Engineer: The target is a bacterial DUF4142 domain-containing protein.

Target sequence: MTPIKTTLLAGFAVFALTLPAFAQAGLDDLEVAHAAYTADVIDIEYAKLALSKTKNPEIKKFAELMIRDHTAVNEGAAALLKKLGVQAKDNDFSKALLKGFEAKKKELSALDGAAFDRAYAANELAYHQTVNKIVGETWIPTVKNGELKAFLSQALVTFKAHENHAGHMVTAAK

Starting minibinder sequence: QQSPKAERAFRLLFRILAVMNALAQAAANGDDDDDTRERERELKRLMKEFKRVLDEPDDDDDQ

Predicted starting complex, target first:
Amino acid sequence: MTPIKTTLLAGFAVFALTLPAFAQAGLDDLEVAHAAYTADVIDIEYAKLALSKTKNPEIKKFAELMIRDHTAVNEGAAALLKKLGVQAKDNDFSKALLKGFEAKKKELSALDGAAFDRAYAANELAYHQTVNKIVGETWIPTVKNGELKAFLSQALVTFKAHENHAGHMVTAAK
Amino acid sequence: QQSPKAERAFRLLFRILAVMNALAQAAANGDDDDDTRERERELKRLMKEFKRVLDEPDDDDDQ
């Protein structure tokens, strides 16, 4: 048993635990709105990549649903902010989401066929699990504007259905 | 308290979210029945109406 294995495992665990907590802490309502909007744009871009590469009908149908639903949510978010007379505010969590997207898009773009399909499905599950947890456990409880809270709460129900669907795709892709 | 345009847009938004939720759950379950197809048509109609309301002149912007 070598000390190298133990050191590597400890390093990965510590890094993973600190980044999400730091990135999401202390966002105000406008920063939450920006981060949520950014998360939708990212998933739309994953779906566009999938449509450009997949031959699997189930992956294609899922990607089309992601574009439809996340586009509708983002149009609704933009309309809500206009109604409130405010603008979404860029922040470190939104920037971290985009940095993660750039890395993952490069990884997915290098895959083809069944390997791409499996990796896309796995990414959609993990991405929805991560973002839905933040929305449900952090953003909804802490945002102060009641209309934004209601909007996020209703959108989260749809995004949990997406997560469940992605889980079925991951299982079926084996 | 809110303008009539803002109130209409807000009501449409929540109808859209409700229909979209039902469609996403049906898709997750593999359902493709007449209710699903009718909800898809309803979502398209609601989105078109929502965009039309948003394109109306905003009286509050005239100040």

Analyst: All structures and binding outcomes here are computed predictions, not measurements.

Engineer: Is the binder's Leu13→Asn variant worse at binding than the starting design?

Analyst: Yes, it's predicted to be far worse. Leu13, in the binder's first helix, rests against target Gly76 and Phe151, whereas the variant has no reliable bound arrangement. Burying a polar amide on that nonpolar patch is probably costly. The starting sequence remains the working design.

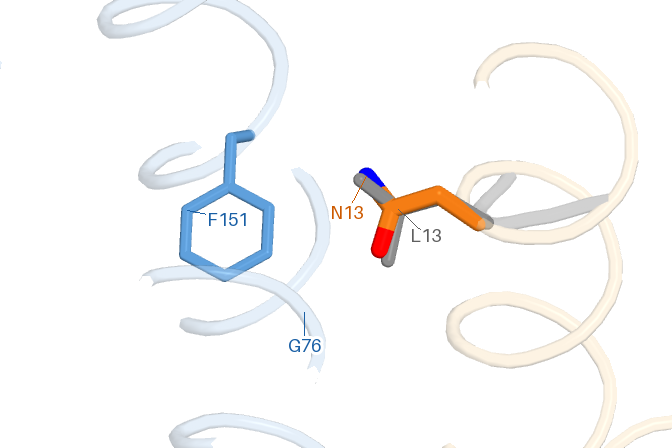
Leu13→Asn overlaid on the starting pose near target Gly76 and Phe151, with the old side chain gray, the new one orange and target residues blue. Each close-up shows one of several predicted models, with close polar atoms joined by dashes; the text follows the consensus of the predictions, so the two can differ.

Engineer: What verdict would you give Met20→Leu?

Analyst: Favourable; predicted binding goes up. This first-helix methionine contacts target Asp69, Val73 and Thr158; leucine meets Asp69 and Ala72 instead. Its less flexible hydrophobic side chain may settle more easily there. Leu20 joins the working design.

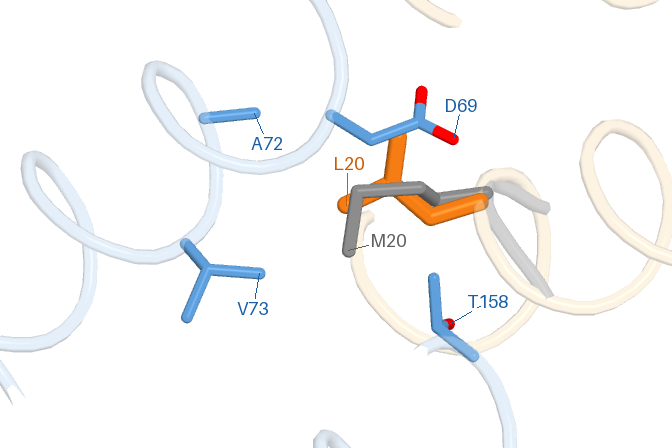
Met20→Leu beside target Asp69, Ala72, Val73 and Thr158.

Engineer: Say we put Met47→Arg/Leu54→Phe into the second helix. Gain, loss, or no real change?

Analyst: A predicted gain, and both carry forward. Arg47 preserves methionine's contact with target Ala72 and adds a salt bridge to Glu75. Phe54 lies against target Ala79 and Lys82, which leucine only grazes. Charge pairing, fuller packing or both could be responsible.

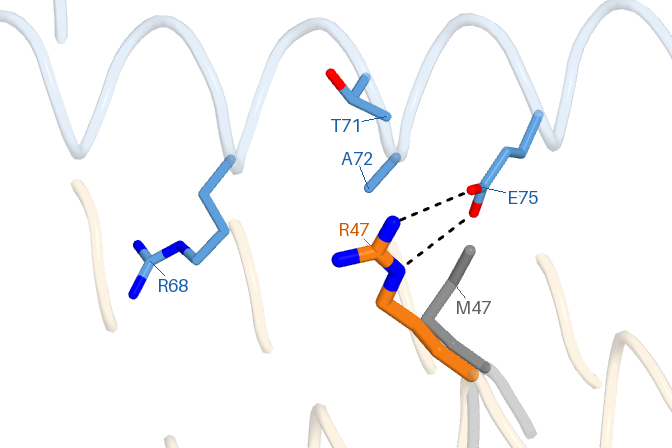
Met47→Arg among target Arg68, Thr71, Ala72 and Glu75.

Engineer: Is Phe50→Leu worse than the working design?

Analyst: No, it's predicted to bind better, so it stays. On the second helix, phenylalanine touches target Glu75 and Ala79, while leucine retains only Ala79. A smaller hydrophobe may fit more comfortably, though the contacts alone don't explain the gain.

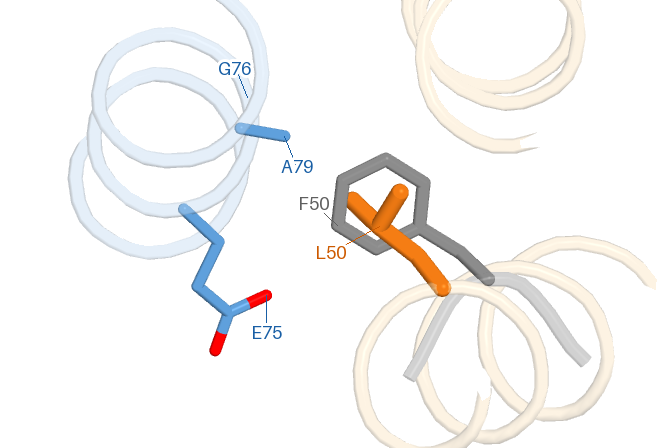
Phe50→Leu facing target Glu75, Gly76 and Ala79.

Engineer: How would you judge Leu50→Lys?

Analyst: Unfavourable; predicted binding falls sharply. Lysine gives up target Ala79 and only brushes Glu75. Binder Leu13 picks up target Ala79, but binder Phe54 loses Ala78. The likely problem is a charge entering a nonpolar contact without forming a salt bridge. Leu50 stays.

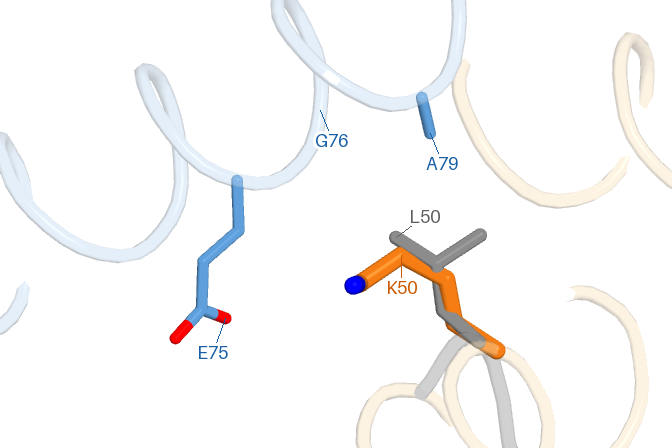
Leu50→Lys facing target Glu75, Gly76 and Ala79.

Engineer: Suppose we introduce Phe10→Leu/Leu13→Ala in the first helix. Gain, loss, or neither?

Analyst: A predicted gain; both enter the working design. Leu10 keeps phenylalanine's contacts with target Leu80, Lys83 and Glu147. Ala13 keeps target Gly76 but loses Phe151. Elsewhere, binder Asn21 gains hydrogen bonds to target Thr158, binder Ala24 meets that same threonine, and binder Leu50 leaves target Ala79. Smaller side chains that remain nonpolar may let the helix reseat, but neither replacement can take sole credit.

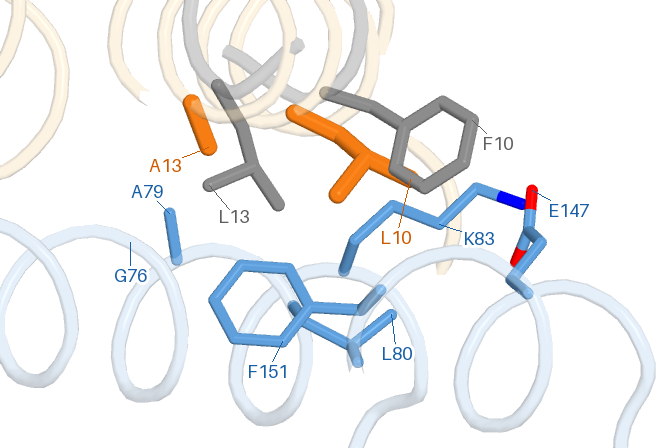
Phe10→Leu/Leu13→Ala with target Gly76, Ala79, Leu80, Lys83, Glu147 and Phe151.

Engineer: Does Gln2→Asn bind worse than the working design?

Analyst: No, they're comparable in the predictions. This loop glutamine leans on target Lys83, which the shorter asparagine hardly reaches. That contact seems to matter little. Gln2 remains.

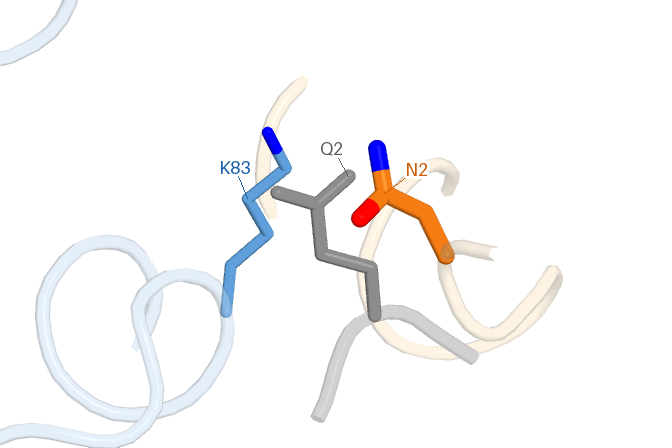
Gln2→Asn near target Lys83.

Engineer: What's your verdict on Asn21→Pro?

Analyst: Neutral; predicted binding is flat, and Asn21 stays. Proline keeps target Val157 but loses the hydrogen bonds to Thr158. Binder Ala24 and Ala28 also let go of target Thr158 and His168. Proline usually strains a helix, but new contacts may compensate: binder Ile16, Leu17 and Leu20 reach target Ala72, Val73 and Thr158, respectively.

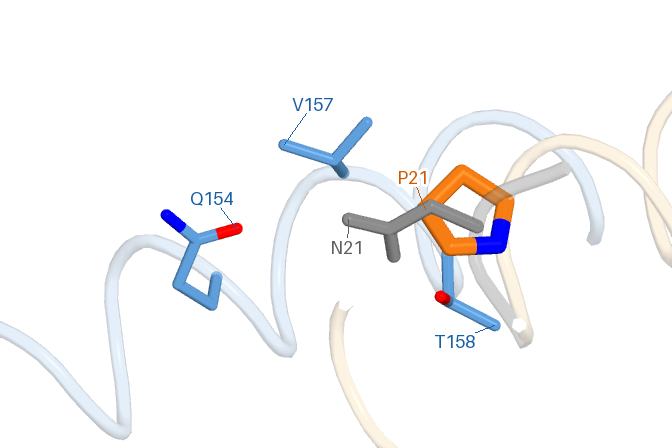
Asn21→Pro beside target Gln154, Val157 and Thr158.

Engineer: Say we make Leu20→Phe/Ala24→Glu. Does binding rise, fall or hold?

Analyst: It's predicted to fall steeply, so neither is kept. In the working design, Leu20 meets target Asp69 and Ala72, and Ala24 meets target Thr158. The variant can't be placed with confidence. Crowding, or a carboxylate near target Asp69, could be to blame, but the replacements' effects aren't separable.

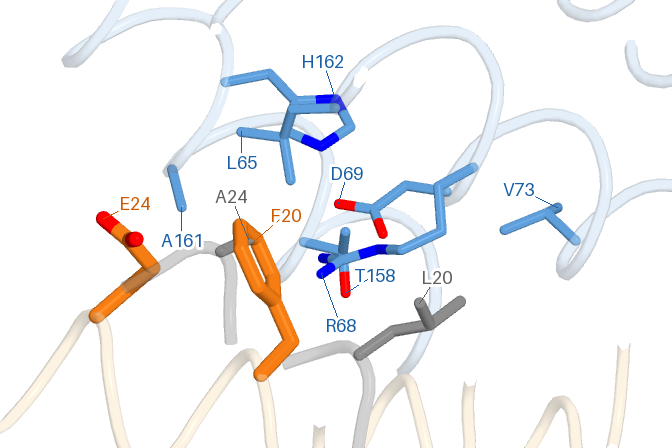
Leu20→Phe/Ala24→Glu with target Leu65, Arg68, Asp69, Val73, Thr158, Ala161 and His162.

Engineer: Is Phe14→Leu/Asp58→Trp worse than the working design?

Analyst: No, predicted binding is similar. First-helix Phe14 covers target Ala150, Phe151 and Gln154; leucine merely skims Phe151. In the binder's tail, tryptophan trades aspartate's salt bridge with target Lys82 for packing against Lys82 and Lys83. Added contacts elsewhere, including a backbone hydrogen bond from binder Glu56 to target Lys82, may offset the losses. Neither replacement carries forward.

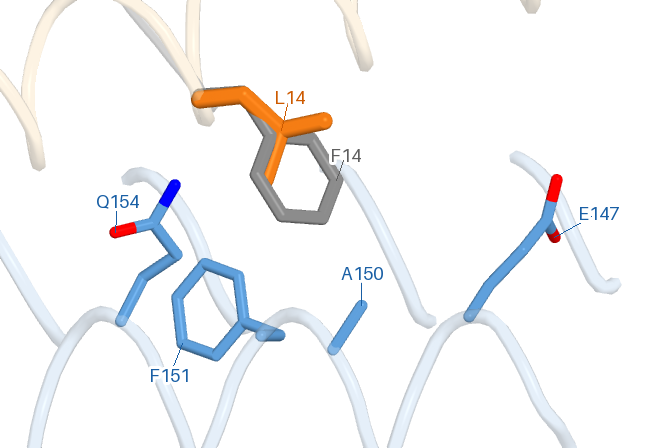
Phe14→Leu near target Glu147, Ala150, Phe151 and Gln154.

Engineer: How do you rate Ala6→Gln/Asp32→Glu?

Analyst: Neutral; modelled binding holds level, and neither is adopted. Early in the first helix, glutamine touches target Lys83 as alanine does. Loop residue Asp32 has no consistent partner, whereas glutamate forms a salt bridge with target Lys61. That may be cancelled out as target Thr158 loses its contact with binder Ala24 and some hydrogen bonding with binder Asn21.

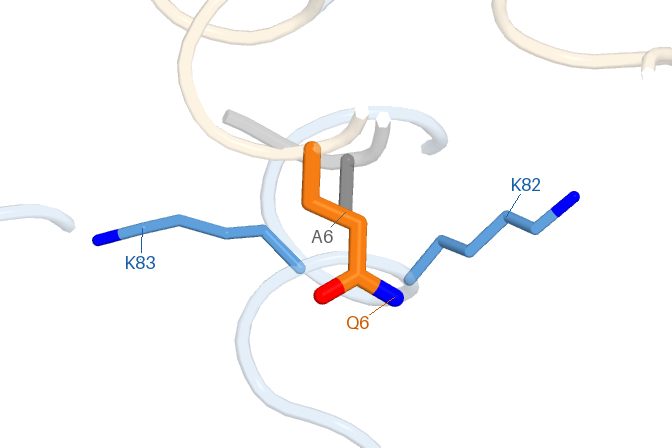
Ala6→Gln beside target Lys82 and Lys83.

Engineer: And with Ala6→Gly: gain, loss, or no real change?

Analyst: No real change is predicted. Without the methyl group, contact with target Lys83 nearly vanishes, while binder Leu50 regains target Ala79. The methyl looks dispensable, but the working design keeps it.

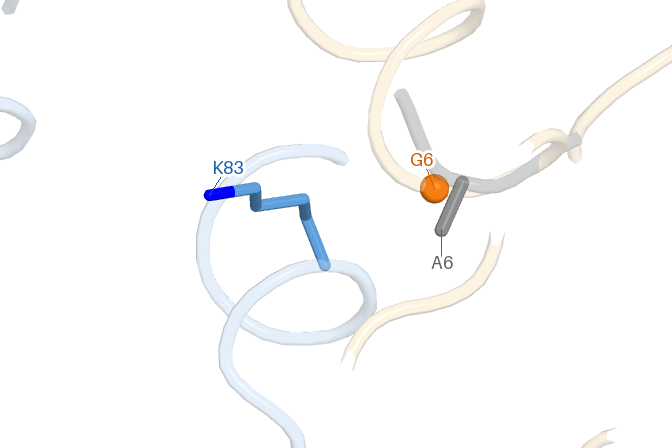
Ala6→Gly next to target Lys83.

Engineer: Does Phe54→Asp weaken binding?

Analyst: No, it's expected to be comparable. Phe54 contacts target Ala78, Ala79 and Lys82, with a backbone hydrogen bond to the lysine. Aspartate scarcely reaches Lys82, while binder Asn21 gains a hydrogen bond to target Gln154's backbone. The contacts don't readily explain this tolerance, which hints that Arg47 mattered more in their joint gain. Phe54 stays.

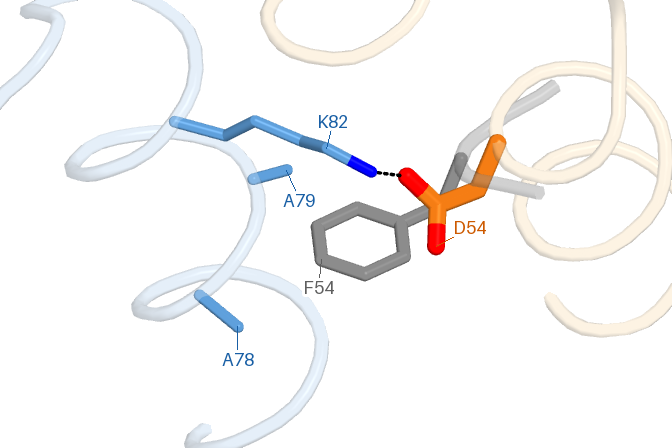
Phe54→Asp opposite target Ala78, Ala79 and Lys82.

Engineer: What verdict does Ala6→Gly/Asn21→Gly get?

Analyst: Neutral; computed binding is about the same, so neither is retained. Gly6 largely withdraws from target Lys83. Gly21 loses target Val157 and the side-chain hydrogen bonds, though its backbone still bonds to Thr158. Binder Leu17 and Leu50 gain target Val73 and Ala79, perhaps balancing these losses and others at binder Phe14 and Phe54.

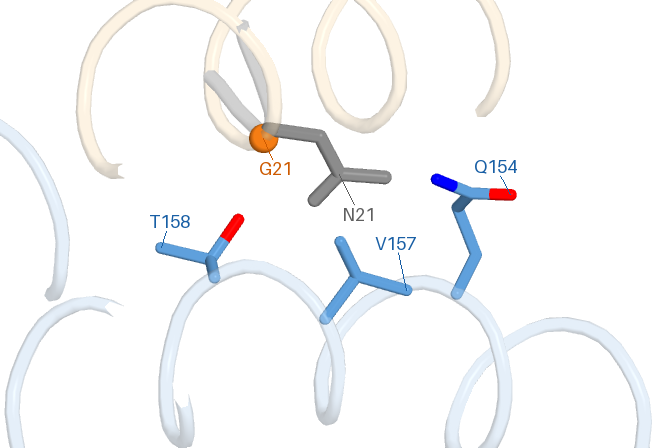
Asn21→Gly beside target Gln154, Val157 and Thr158.

Engineer: Suppose we use Asn21→Glu. Any gain or loss?

Analyst: Neither, by prediction. Glutamate retains contact with target Val157 and the backbone hydrogen bond to Thr158, but asparagine's side-chain bonds disappear, and binder Phe14 loses target Gln154. Those bonds again appear optional. The working design is unchanged.

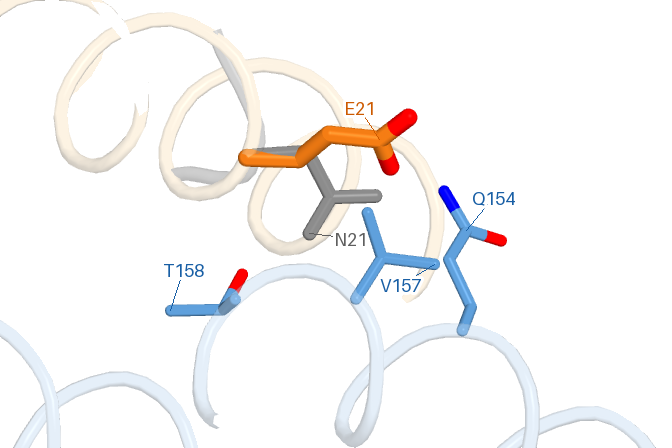
Asn21→Glu beside target Gln154, Val157 and Thr158.

Engineer: Is Ala6→Asp/Phe14→Trp worse at binding?

Analyst: No, the predictions are comparable. Asp6 adds target Lys82 to the existing Lys83 contact, without a salt bridge. Trp14 holds target Ala150 and Phe151 but loses Gln154. Binder Leu10 and Leu17 lose target Glu147 and Ala155, and binder Phe54 loses its backbone hydrogen bond. The larger ring seems tolerated in this pairing, but neither replacement is kept.

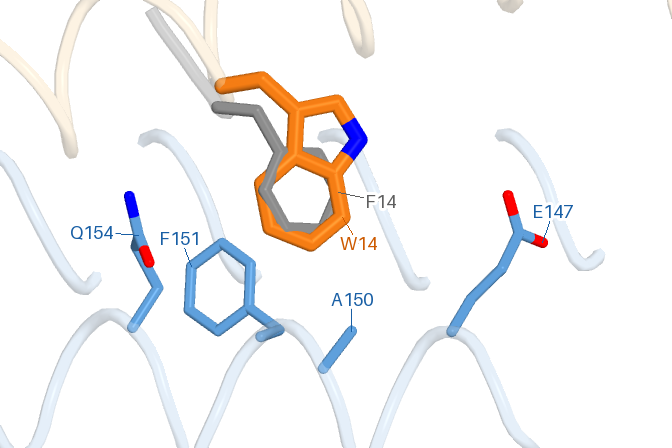
Phe14→Trp near target Glu147, Ala150, Phe151 and Gln154.

Engineer: How would you judge Leu20→Gly/Arg47→Pro?

Analyst: Unfavourable; predicted binding drops a long way, and both are discarded. No dependable complex emerges. Glycine removes the side chain lying against target Asp69 and Ala72. Proline removes the arginine that touches target Ala72 and pairs with Glu75. Both can also destabilize helices, so either could be responsible.

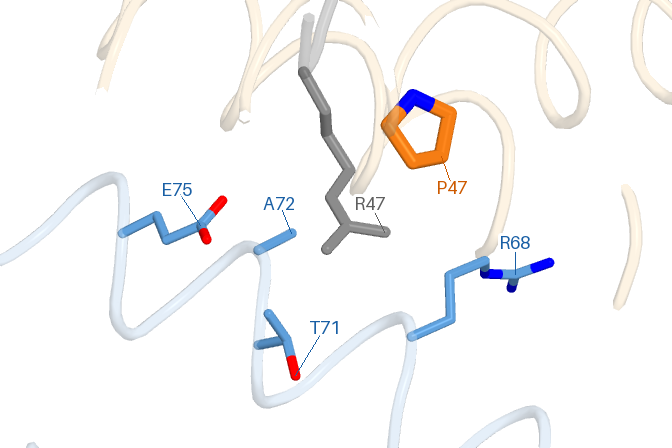
Arg47→Pro among target Arg68, Thr71, Ala72 and Glu75.

Engineer: Which design comes out best overall?

Analyst: The one carrying Phe10→Leu/Leu13→Ala/Met20→Leu/Met47→Arg/Phe50→Leu/Leu54→Phe. It's predicted to bind far better than the start, with a confidently modelled interface.

Final sequence: QQSPKAERALRLAFRILAVLNALAQAAANGDDDDDTRERERELKRLRKELKRVFDEPDDDDDQ

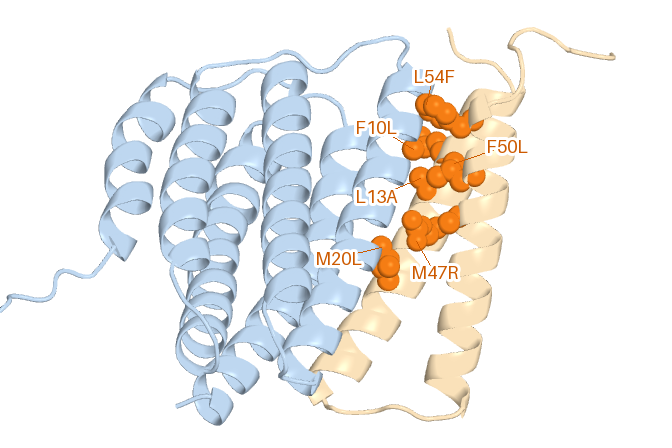
The final complex, with the target pale blue, the binder pale orange and side chains that differ from the start as orange spheres.

Engineer: What does this target want from a binder?

Analyst: The predictions favour two helices presenting modestly sized nonpolar side chains. On the first, binder Leu10 meets target Leu80, Ala13 sits over target Gly76, Phe14 and Leu17 cover target Phe151, and Leu20 fits beside target Asp69 and Ala72. On the second, they favour leucine at 50 and apparently arginine at 47, opposite target Glu75. Binder Glu40 and Asp58 form further salt bridges with target Arg68 and Lys82, though their individual value is unclear.

Binder positions 2, 6, 21 and 54 look permissive, and 14 accepts other hydrophobes in the pairings examined. The predictions argue against a polar amide at 13 or lysine at 50. They also disfavour bulk at 20 combined with a charge at 24, and glycine at 20 combined with proline at 47.